The target is a helix-turn-helix domain-containing protein from Nostoc, possibly just one domain of the full protein. The site lies in the N-terminal part of this sequence, where helices, strands and loops present a mix of aromatic, aliphatic and basic side chains. The binder was an 87-residue helical minibinder. All structures and binding effects described here were computed, not measured.

Target sequence: MVINPAAIDLLALPSVSLQERSQLPARSCIYFAIDSQGVVQYIGRTVNLKNRWSSHHCYGHLKRIGNVRIAYIEVSDHNLLAEIEDALISHFNPPLNTFQLWSKSHQNIPPGVVKIRRYTDIEISGLGGKIKQARKADGRSVEVLAGEADISRSYWHDIEAERIRDALPEDTLRKIERVLGIDLGVKFDD

Starting binder: SEEEEEEREKEELERLFEEFLFFLRALLAEEEPRGGVSAEEIEKEGREFFEERKNWEYFLEDFNFYMMEFLEKYFTMEEIREFARRN

Backbone model:
């Protein structure tokens, strides 16, 4: 199936208002949440459009936008849903798909290329303590240092106390190193 | 089996949320959240937001929508989109 997103006439697609969502077909579809100015706010996929919108908890946000319509394209082959959704999201760049687009752009690597991920966690023992010791040697307040590193004072304290529930972003680590004028010795894929 | 599928879905949700947390932390490092709320509190609220909803019907399918809704409590859509474009 060849999909040309630029050839889609959004105004010609079947659509309903949010109030009319019970009239949506029980079909496998790509759907568009379109505001009153014709801007596509969100694109999604579903194997059953009626069921998806009967219990879809995003109504609150879309109701605040006002006058949103749900337009749709039936896609009988469920295996094509993801590919078509991706093409349409890439073309329309809907605001509510922003994280999805960002995530996709960090996973698309050409064949034959080794993936190098800045988001892969490594375990470093005692990093928070090393940062705290360097701060004490520097002598400036956490408020000043955090401001220069462009992070909150609270976040700096969490880093020192190792209260980060997931991983410290490398960019944040490098900002801290720059501000303190030190090398913490953290290497990725070396 | 149904047990294996449920476990796979739970693993996928946790992986997606970990990726979202990375995005959130990086965004917090570059943009000032509304209302003077600390990064620690926002991350705590993000975990709570996820935990309260992870068993909702269609939460996995709509994960990206919900995470954007959460971010808009603290940042404008313009700030989020510009950050994502740069990074």
């Amino acid at each position: 199936m060849v999909i040309n997103p630029a050839a889609i006439d959004l105004l010609a697609l079947p659509s309903v208002s949010l109030q009319e969502r019970s009239q949506l077909p029980a079909r496998s579809c790509i759907y568009f949440a379109i505001d009153s100015q014709g801007v596509v706010q969100y694109i999604g996929r579903t194997v059953n459009l009626k069921n998806r919108w009967s219990s879809h908890h995003c109504y609150g946000h879309l109701k605040r936008i006002g006058n949103v319509r749900i337009a749709y394209i039936e896609v009988s082959d469920h295996n094509l849903l993801a590919e078509i959704e991706d093409a349409l999201i890439s073309h329309f760049n809907p605001p509510l798909n922003t994280f999805q687009l960002w995530s996709k752009s960090h996973q698309n690597i050409p064949p034959g290329v080794v993936k190098i991920r800045r988001y892969t966690d490594i375990e470093i023992s005692g990093l928070g303590g090393k940062i705290k010791q360097a701060r004490k040697a520097d002598g400036r307040s956490v408020e000043v240092l955090a401001g220069e590193a462009d992070i909150s004072r609270s976040y700096w304290h969490d880093i020192e106390a190792e209260r980060i529930r997931d991983a410290l972003p490398e960019d944040t680590l490098r900002k801290i190193e720059r501000v303190l004028g030190i090398d913490l010795g953290v290497k990725f894929d070396d | 089996s149904e047990e294996e599928e449920e476990e796979r879905e739970k693993e996928e949700l946790e992986r997606l949320f970990e990726e979202f947390l990375f995005f959130l932390r990086a965004l917090l490092a570059e943009e000032e959240p509304r209302g003077g709320v600390s990064a620690e509190e926002i991350e705590k609220e993000g975990r709570e937001f996820f935990e309260e909803r992870k068993n909702w019907e269609y939460f996995l399918e709509d994960f990206n929508f919900y995470m954007m809704e959460f971010l808009e409590k603290y940042f404008t859509m313009e700030e989020i989109r510009e950050f994502a474009r740069r990074n």

At the start, the binder's helix 1 lay against target Phe99 and Trp102, helix 3 ran from target Arg52 past His61 to Gln100, and helix 4 reached target Pro95, Thr98 and Trp102. Each mutant was made from, and compared with, the best design so far, which I call the reference.

R25Q was predicted to be strongly deleterious. This helix 1 position made no stable contact with the target as either arginine or glutamine, so the contacts don't explain the result. The starting design remained the reference.

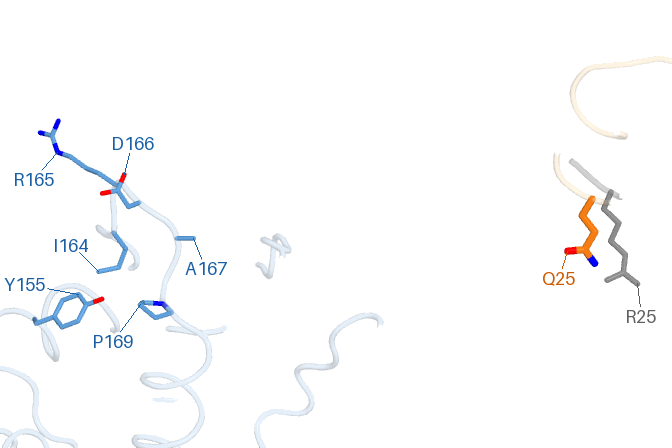
R25Q near target Tyr155, Arg165 and Asp166, with the old side chain in gray, the new one in orange and target residues in blue. Only one of the repeated predictions is pictured each time, with dashes for its possible hydrogen bonds; the text counts only contacts that most of the models share.

For E19L/F23H, predicted affinity was far lower, and the mutant could not be placed reliably on the target. In helix 1, binder Glu19 had hydrogen-bonded to target Ser103, and both it and binder Phe23 had rested against target Phe99 and Trp102. Leucine cannot make that bond, and histidine is a more polar partner for those rings than phenylalanine. Either change could have been responsible.

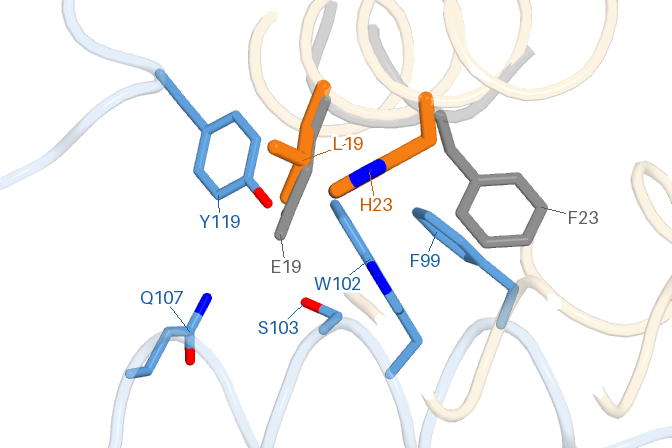
E19L/F23H overlaid on the reference pose, with target Phe99, Trp102 and Ser103.

S38Y/D62K was expected to be a much weaker binder, and its placement was also uncertain. Binder Ser38 sat in a loop with no lasting target contact, whereas Asp62 in helix 3 had formed a salt bridge with target Arg52 and a hydrogen bond with target Tyr31. Putting lysine beside that arginine would turn attraction into repulsion. This is the likelier explanation, though the loop mutation was never tested separately.

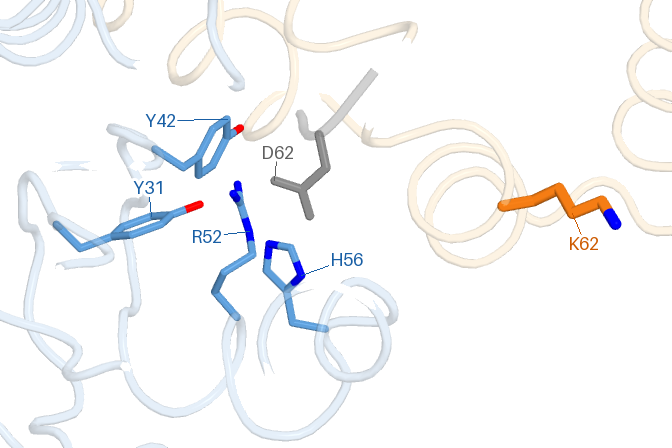
D62K overlaid on the reference pose, with target Tyr31, Tyr42 and Arg52.

A84L came out as highly deleterious in the prediction. Binder Ala84 in helix 4 had sat against target Trp102, and with leucine there was no convincing complex. A hydrophobic neighbour does not always invite a bigger hydrophobic residue, and here the gap may have had room for little more than a methyl group.

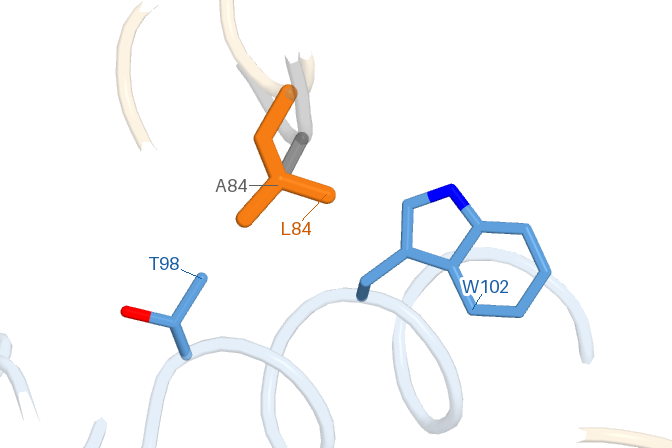
A84L overlaid on the reference pose, with target Thr98 and Trp102.

N64Y was predicted to be beneficial and became the reference. Binder Asn64 in helix 3 had touched target Gln100 and hydrogen-bonded to it. Tyrosine gave up the bond but lay against both Gln100 and target Phe99. The binder also shifted, so that its Met67 met Phe99 and its Phe63 moved off. Covering more of this aromatic patch was probably worth more than the hydrogen bond, for which water could compete.

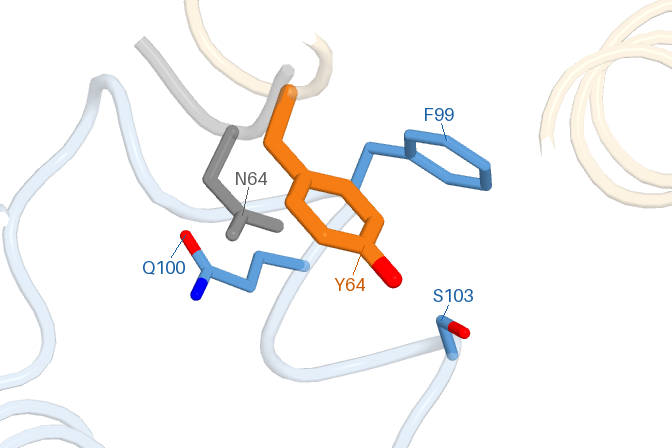
N64Y with target Phe99, Gln100 and Ser103.

Predicted affinity was higher for E19L/L72's parent mutation pair, E19L/E72L, which took over as the reference. Binder Leu19 lost the glutamate's hydrogen bond to target Ser103 but nestled against both that serine and target Trp102. In helix 3, Leu72 replaced a hydrogen bond to target His61 with nonpolar contact on the same residue.

The pose moved too. Binder Phe22 reached target Ile109, binder Glu69 reached target Gly60, and binder Tyr58 left target Arg52 and gained a hydrogen bond to target Asn51, while binder Phe65 lost touch with target Leu96. Both leucines plausibly suited the neighbouring rings better than charged groups did, but the credit cannot be divided. Since Leu19 was tolerated here, F23H became the main suspect in the earlier E19L/F23H result.

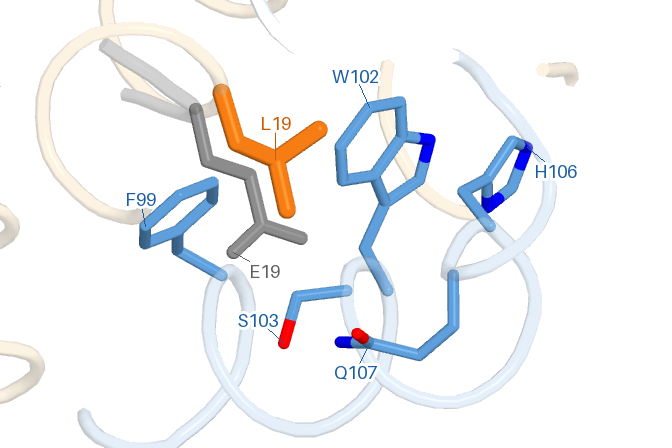
E19L with target Phe99, Trp102 and Ser103.

With E61R, predicted affinity was much lower and no dependable binding mode emerged. Binder Glu61 in helix 3 had only grazed target Arg45, Thr46 and Val47. However, target Arg45 and Arg52 make this neighbourhood positive, so another long, positive side chain may have been repelled.

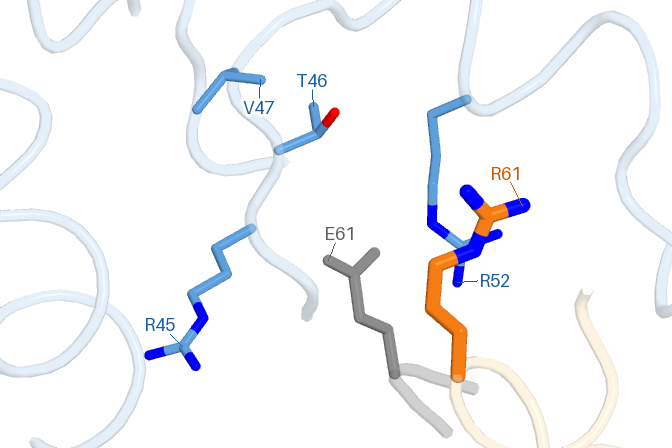
E61R with target Arg45, Thr46, Val47 and Arg52.

F23L/D62E was expected to bind far more weakly, and no clear pose was found. Binder Phe23 had contacted target Phe99 and Trp102, and binder Asp62 had been paired with target Arg52. Both mutations look conservative, but leucine lacks a flat aromatic face and glutamate holds its charge one carbon farther out. Shape or reach may have mattered at one or both positions.

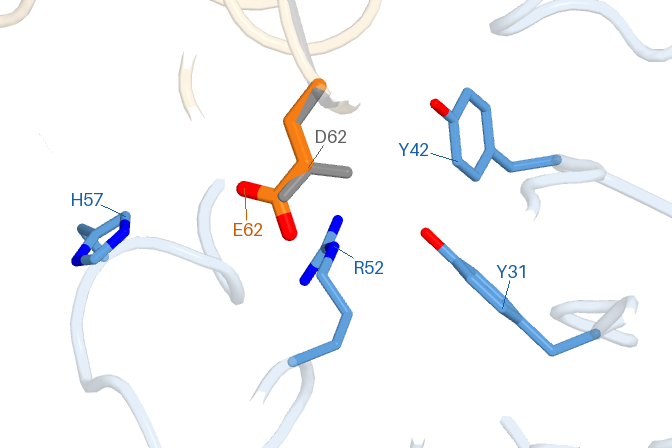
D62E overlaid on the reference pose, with target Tyr31, Arg52 and His57.

The mutant R15A/R81V was predicted to be deleterious. Binder Arg15 in helix 1 had merely brushed target Gln107, a contact alanine did not keep. Binder Arg81 in helix 4 had hydrogen-bonded to the backbone of target Asn93 and lain across target Pro95 and Thr98, of which valine retained only Thr98. As the pose shifted, helix 3 gained contacts with target Tyr42, Thr46 and Val47, but binder Met67 and Met68 came off target Phe99. That loss of hydrophobic cover may have been the cost, though it cannot be assigned to either mutation.

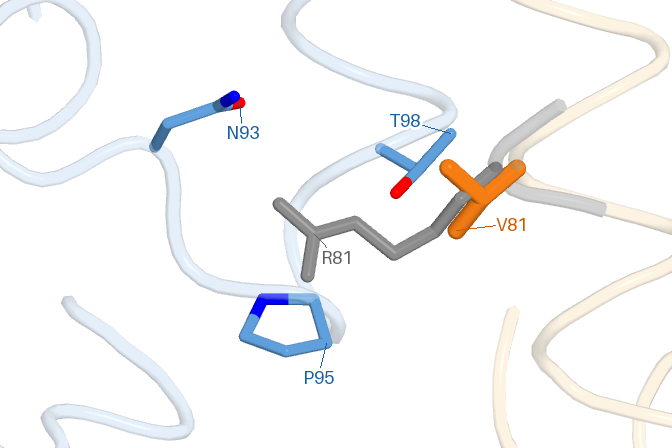
R81V with target Asn93, Pro95 and Thr98.

F20M/L72Q gave a far lower predicted affinity, with the binder's position unresolved. Binder Phe20 in helix 1 had leaned on target Phe99, and binder Leu72 on target His61. The pair swapped a rigid ring for a flexible chain and a nonpolar side chain for an amide, and either could have loosened the fit.

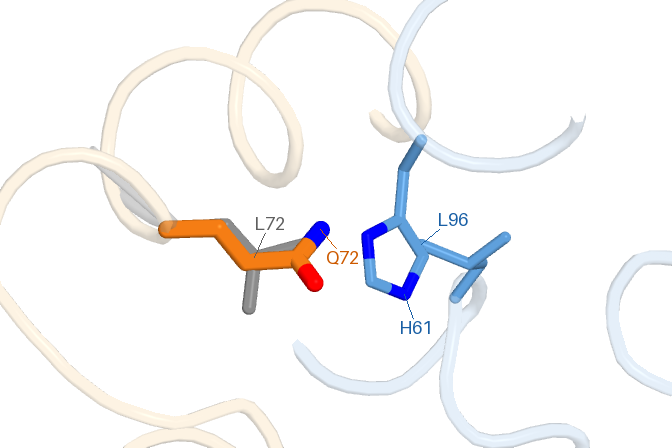
L72Q overlaid on the reference pose, with target His61 and Leu96.

E61D was predicted to be neutral, so the reference was kept. The shorter acid skimmed target Tyr42 instead of target Arg45, Thr46 and Val47, and binder Phe65 regained contact with target Leu96. Taken with E61R, this suggests that binder position 61 did not need a precise contact but was sensitive to charge or bulk.

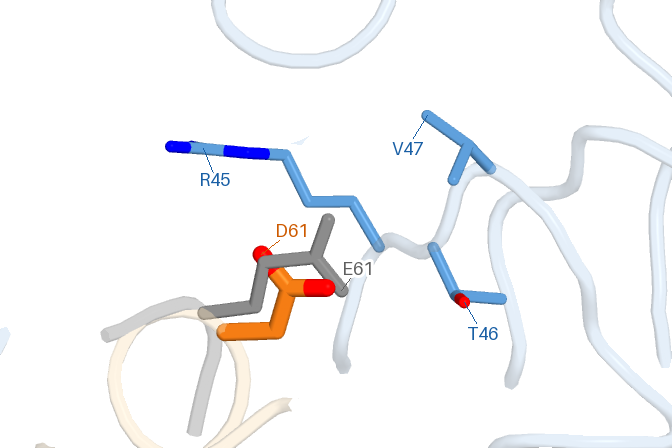
E61D with target Arg45, Thr46 and Val47.

N87D was expected to make a much weaker binder, and the complex was no longer modelled with confidence. The binder's C-terminal Asn87 had hydrogen-bonded to target His106 through its backbone. Aspartate has the same backbone, so that contact offers no direct explanation. An extra negative charge beside the terminal carboxylate may have been unfavourable.

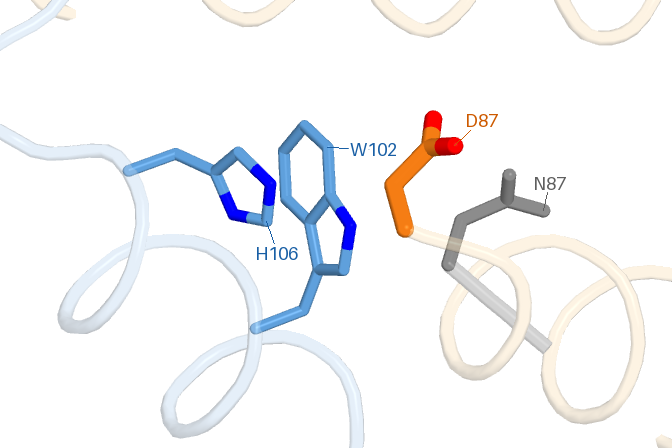
N87D overlaid on the reference pose, with target Trp102 and His106.

For E69Y/I80A, the predicted affinity was lower. Binder Glu69 in helix 3 had touched target Gly60 and His61, hydrogen-bonded to the His61 backbone and formed a salt bridge with target Arg64. Tyrosine kept only the side-by-side contact with His61. Binder position 80 in helix 4 stayed at the fringe of target Thr98. In the shifted pose, binder Met67 and Leu72 lost their target contacts, while binder Leu19 and Phe65 picked up target Phe99 and Leu96, respectively. Losing the glutamate's polar interactions is a reasonable explanation, but trimming Ile80 could also have disturbed the binder's own packing.

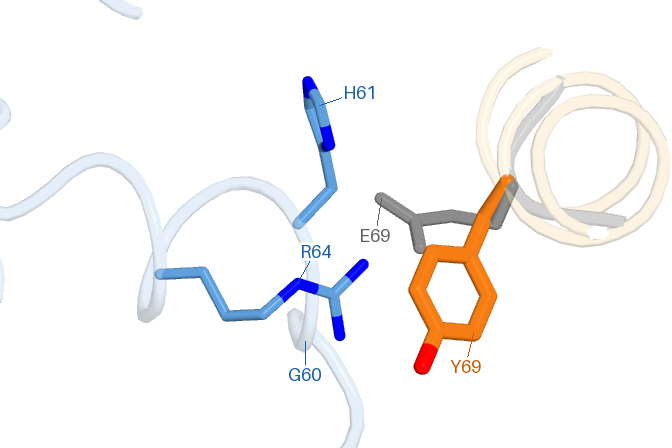
E69Y with target Gly60, His61 and Arg64, the old binder overlaid on the new pose.

The predicted effect of F65D/M68G was severely deleterious, leaving no credible pose. In helix 3, binder Phe65 had fitted against target Tyr42, Cys58 and Leu62, while Met68 had covered target Leu96, Thr98 and Phe99. Aspartate would put a charge into a largely nonpolar pocket, and glycine would remove a side chain while weakening the helix. Either could account for the result.

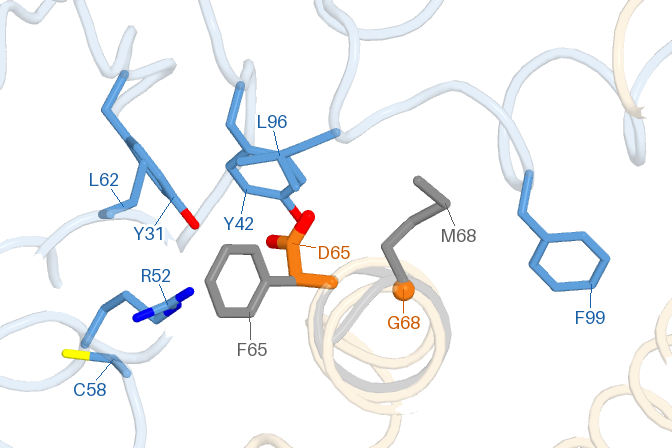
F65D/M68G overlaid on the reference pose, with target Tyr42, Cys58, Leu62, Leu96 and Phe99.

R81Q left predicted affinity essentially unchanged and was not carried forward. Like valine, glutamine at binder position 81 kept target Thr98 while losing target Pro95 and the hydrogen bond to target Asn93. Those interactions therefore looked dispensable, and the R15A/R81V penalty more likely came from R15A or from valine itself, which is poorly suited to helices. The salt bridge between binder Glu69 and target Arg64 also disappeared without an evident net cost.

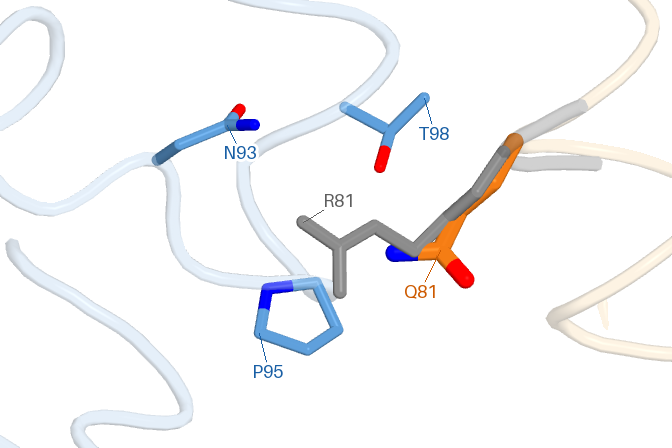
R81Q with target Asn93, Pro95 and Thr98.

A far weaker binder was expected from E69K, which had no well-defined pose. Lysine replaced the acid that had engaged the backbone of target His61 and the side chain of target Arg64. Since R81Q had shed that salt bridge harmlessly, the likelier problems were repulsion from Arg64 and the loss of a hydrogen-bond acceptor.

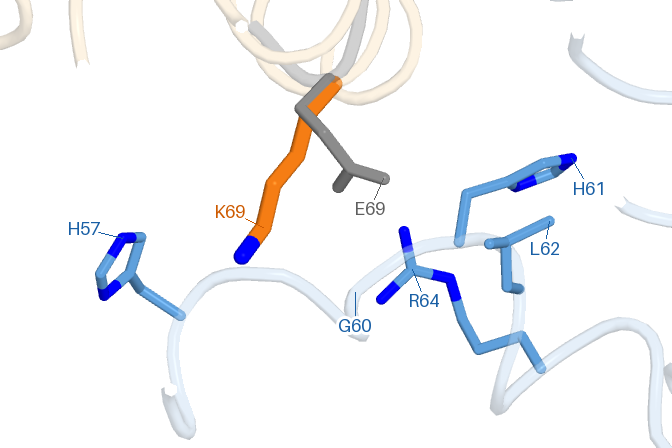
E69K overlaid on the reference pose, with target Gly60, His61 and Arg64.

Y64Q/L72F was predicted to be deleterious. Binder Gln64 still touched target Phe99 and Gln100 and added a hydrogen bond to the Gln100 backbone, while binder Phe72 reached target Leu96 as well as His61. The pose, however, moved partway back toward the starting arrangement. Binder Phe63 and Leu19 met target Phe99 as Met67 left it, binder Phe22 lost target Ile109, and binder Tyr58 exchanged its hydrogen bond to target Asn51 for contact with target Arg52. New local contacts apparently did not offset this rearrangement, which either mutation could have caused.

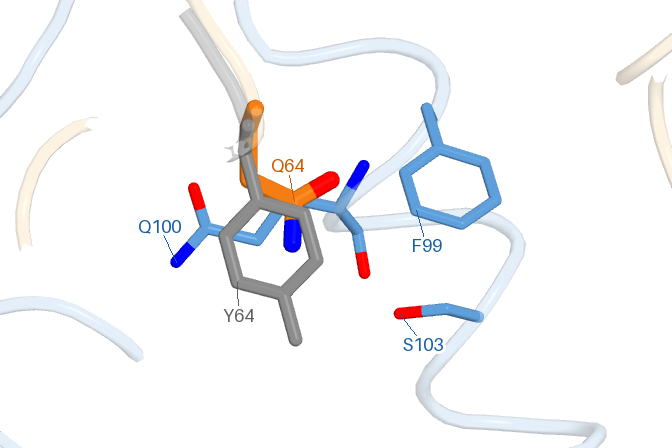
Y64Q with target Phe99, Gln100 and Ser103.

The best design overall was E19L/N64Y/E72L. It had a confidently modelled interface and was expected to be a much stronger binder than the starting design.

Final binder: SEEEEEEREKEELERLFELFLFFLRALLAEEEPRGGVSAEEIEKEGREFFEERKNWEYFLEDFYFYMMEFLLKYFTMEEIREFARRN

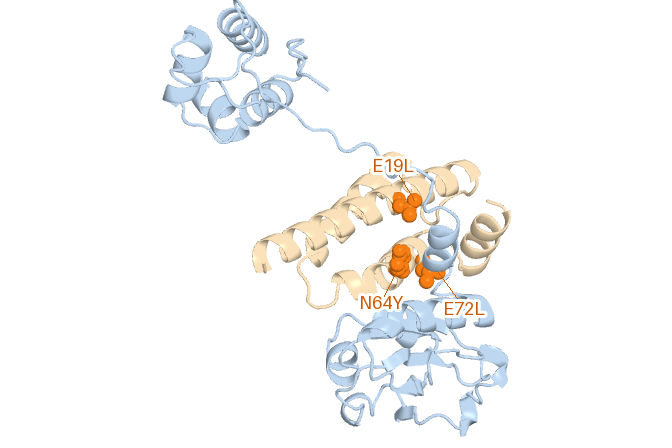
The final complex, with the target in pale blue, the binder in pale orange and the mutated side chains as orange spheres.

For this target, the predictions favour broad hydrophobic cover of its Phe99 and Trp102, supplied by the binder's Leu19, Phe20, Phe22, Phe23, Tyr64, Met67 and Met68, with a small Ala84 beside the tryptophan. They also favour binder Phe65 in the target's Tyr42/Cys58/Leu62 pocket and binder Leu72 against target His61. Of these, only Tyr64 and Ala84 were tested by single mutations.

The target's basic surface appears to prefer acids: aspartate at binder position 62 facing target Arg52, glutamate at 69 near target His61 and Arg64, and either acid at 61. Binder position 81 can take arginine or glutamine. The predictions argue against positive charges at binder positions 61, 62 and 69, extra bulk at 84, and stripping hydrophobic side chains from helices 1 and 3. They also favour leaving binder Arg25 and Asn87 alone, although the contacts do not show why.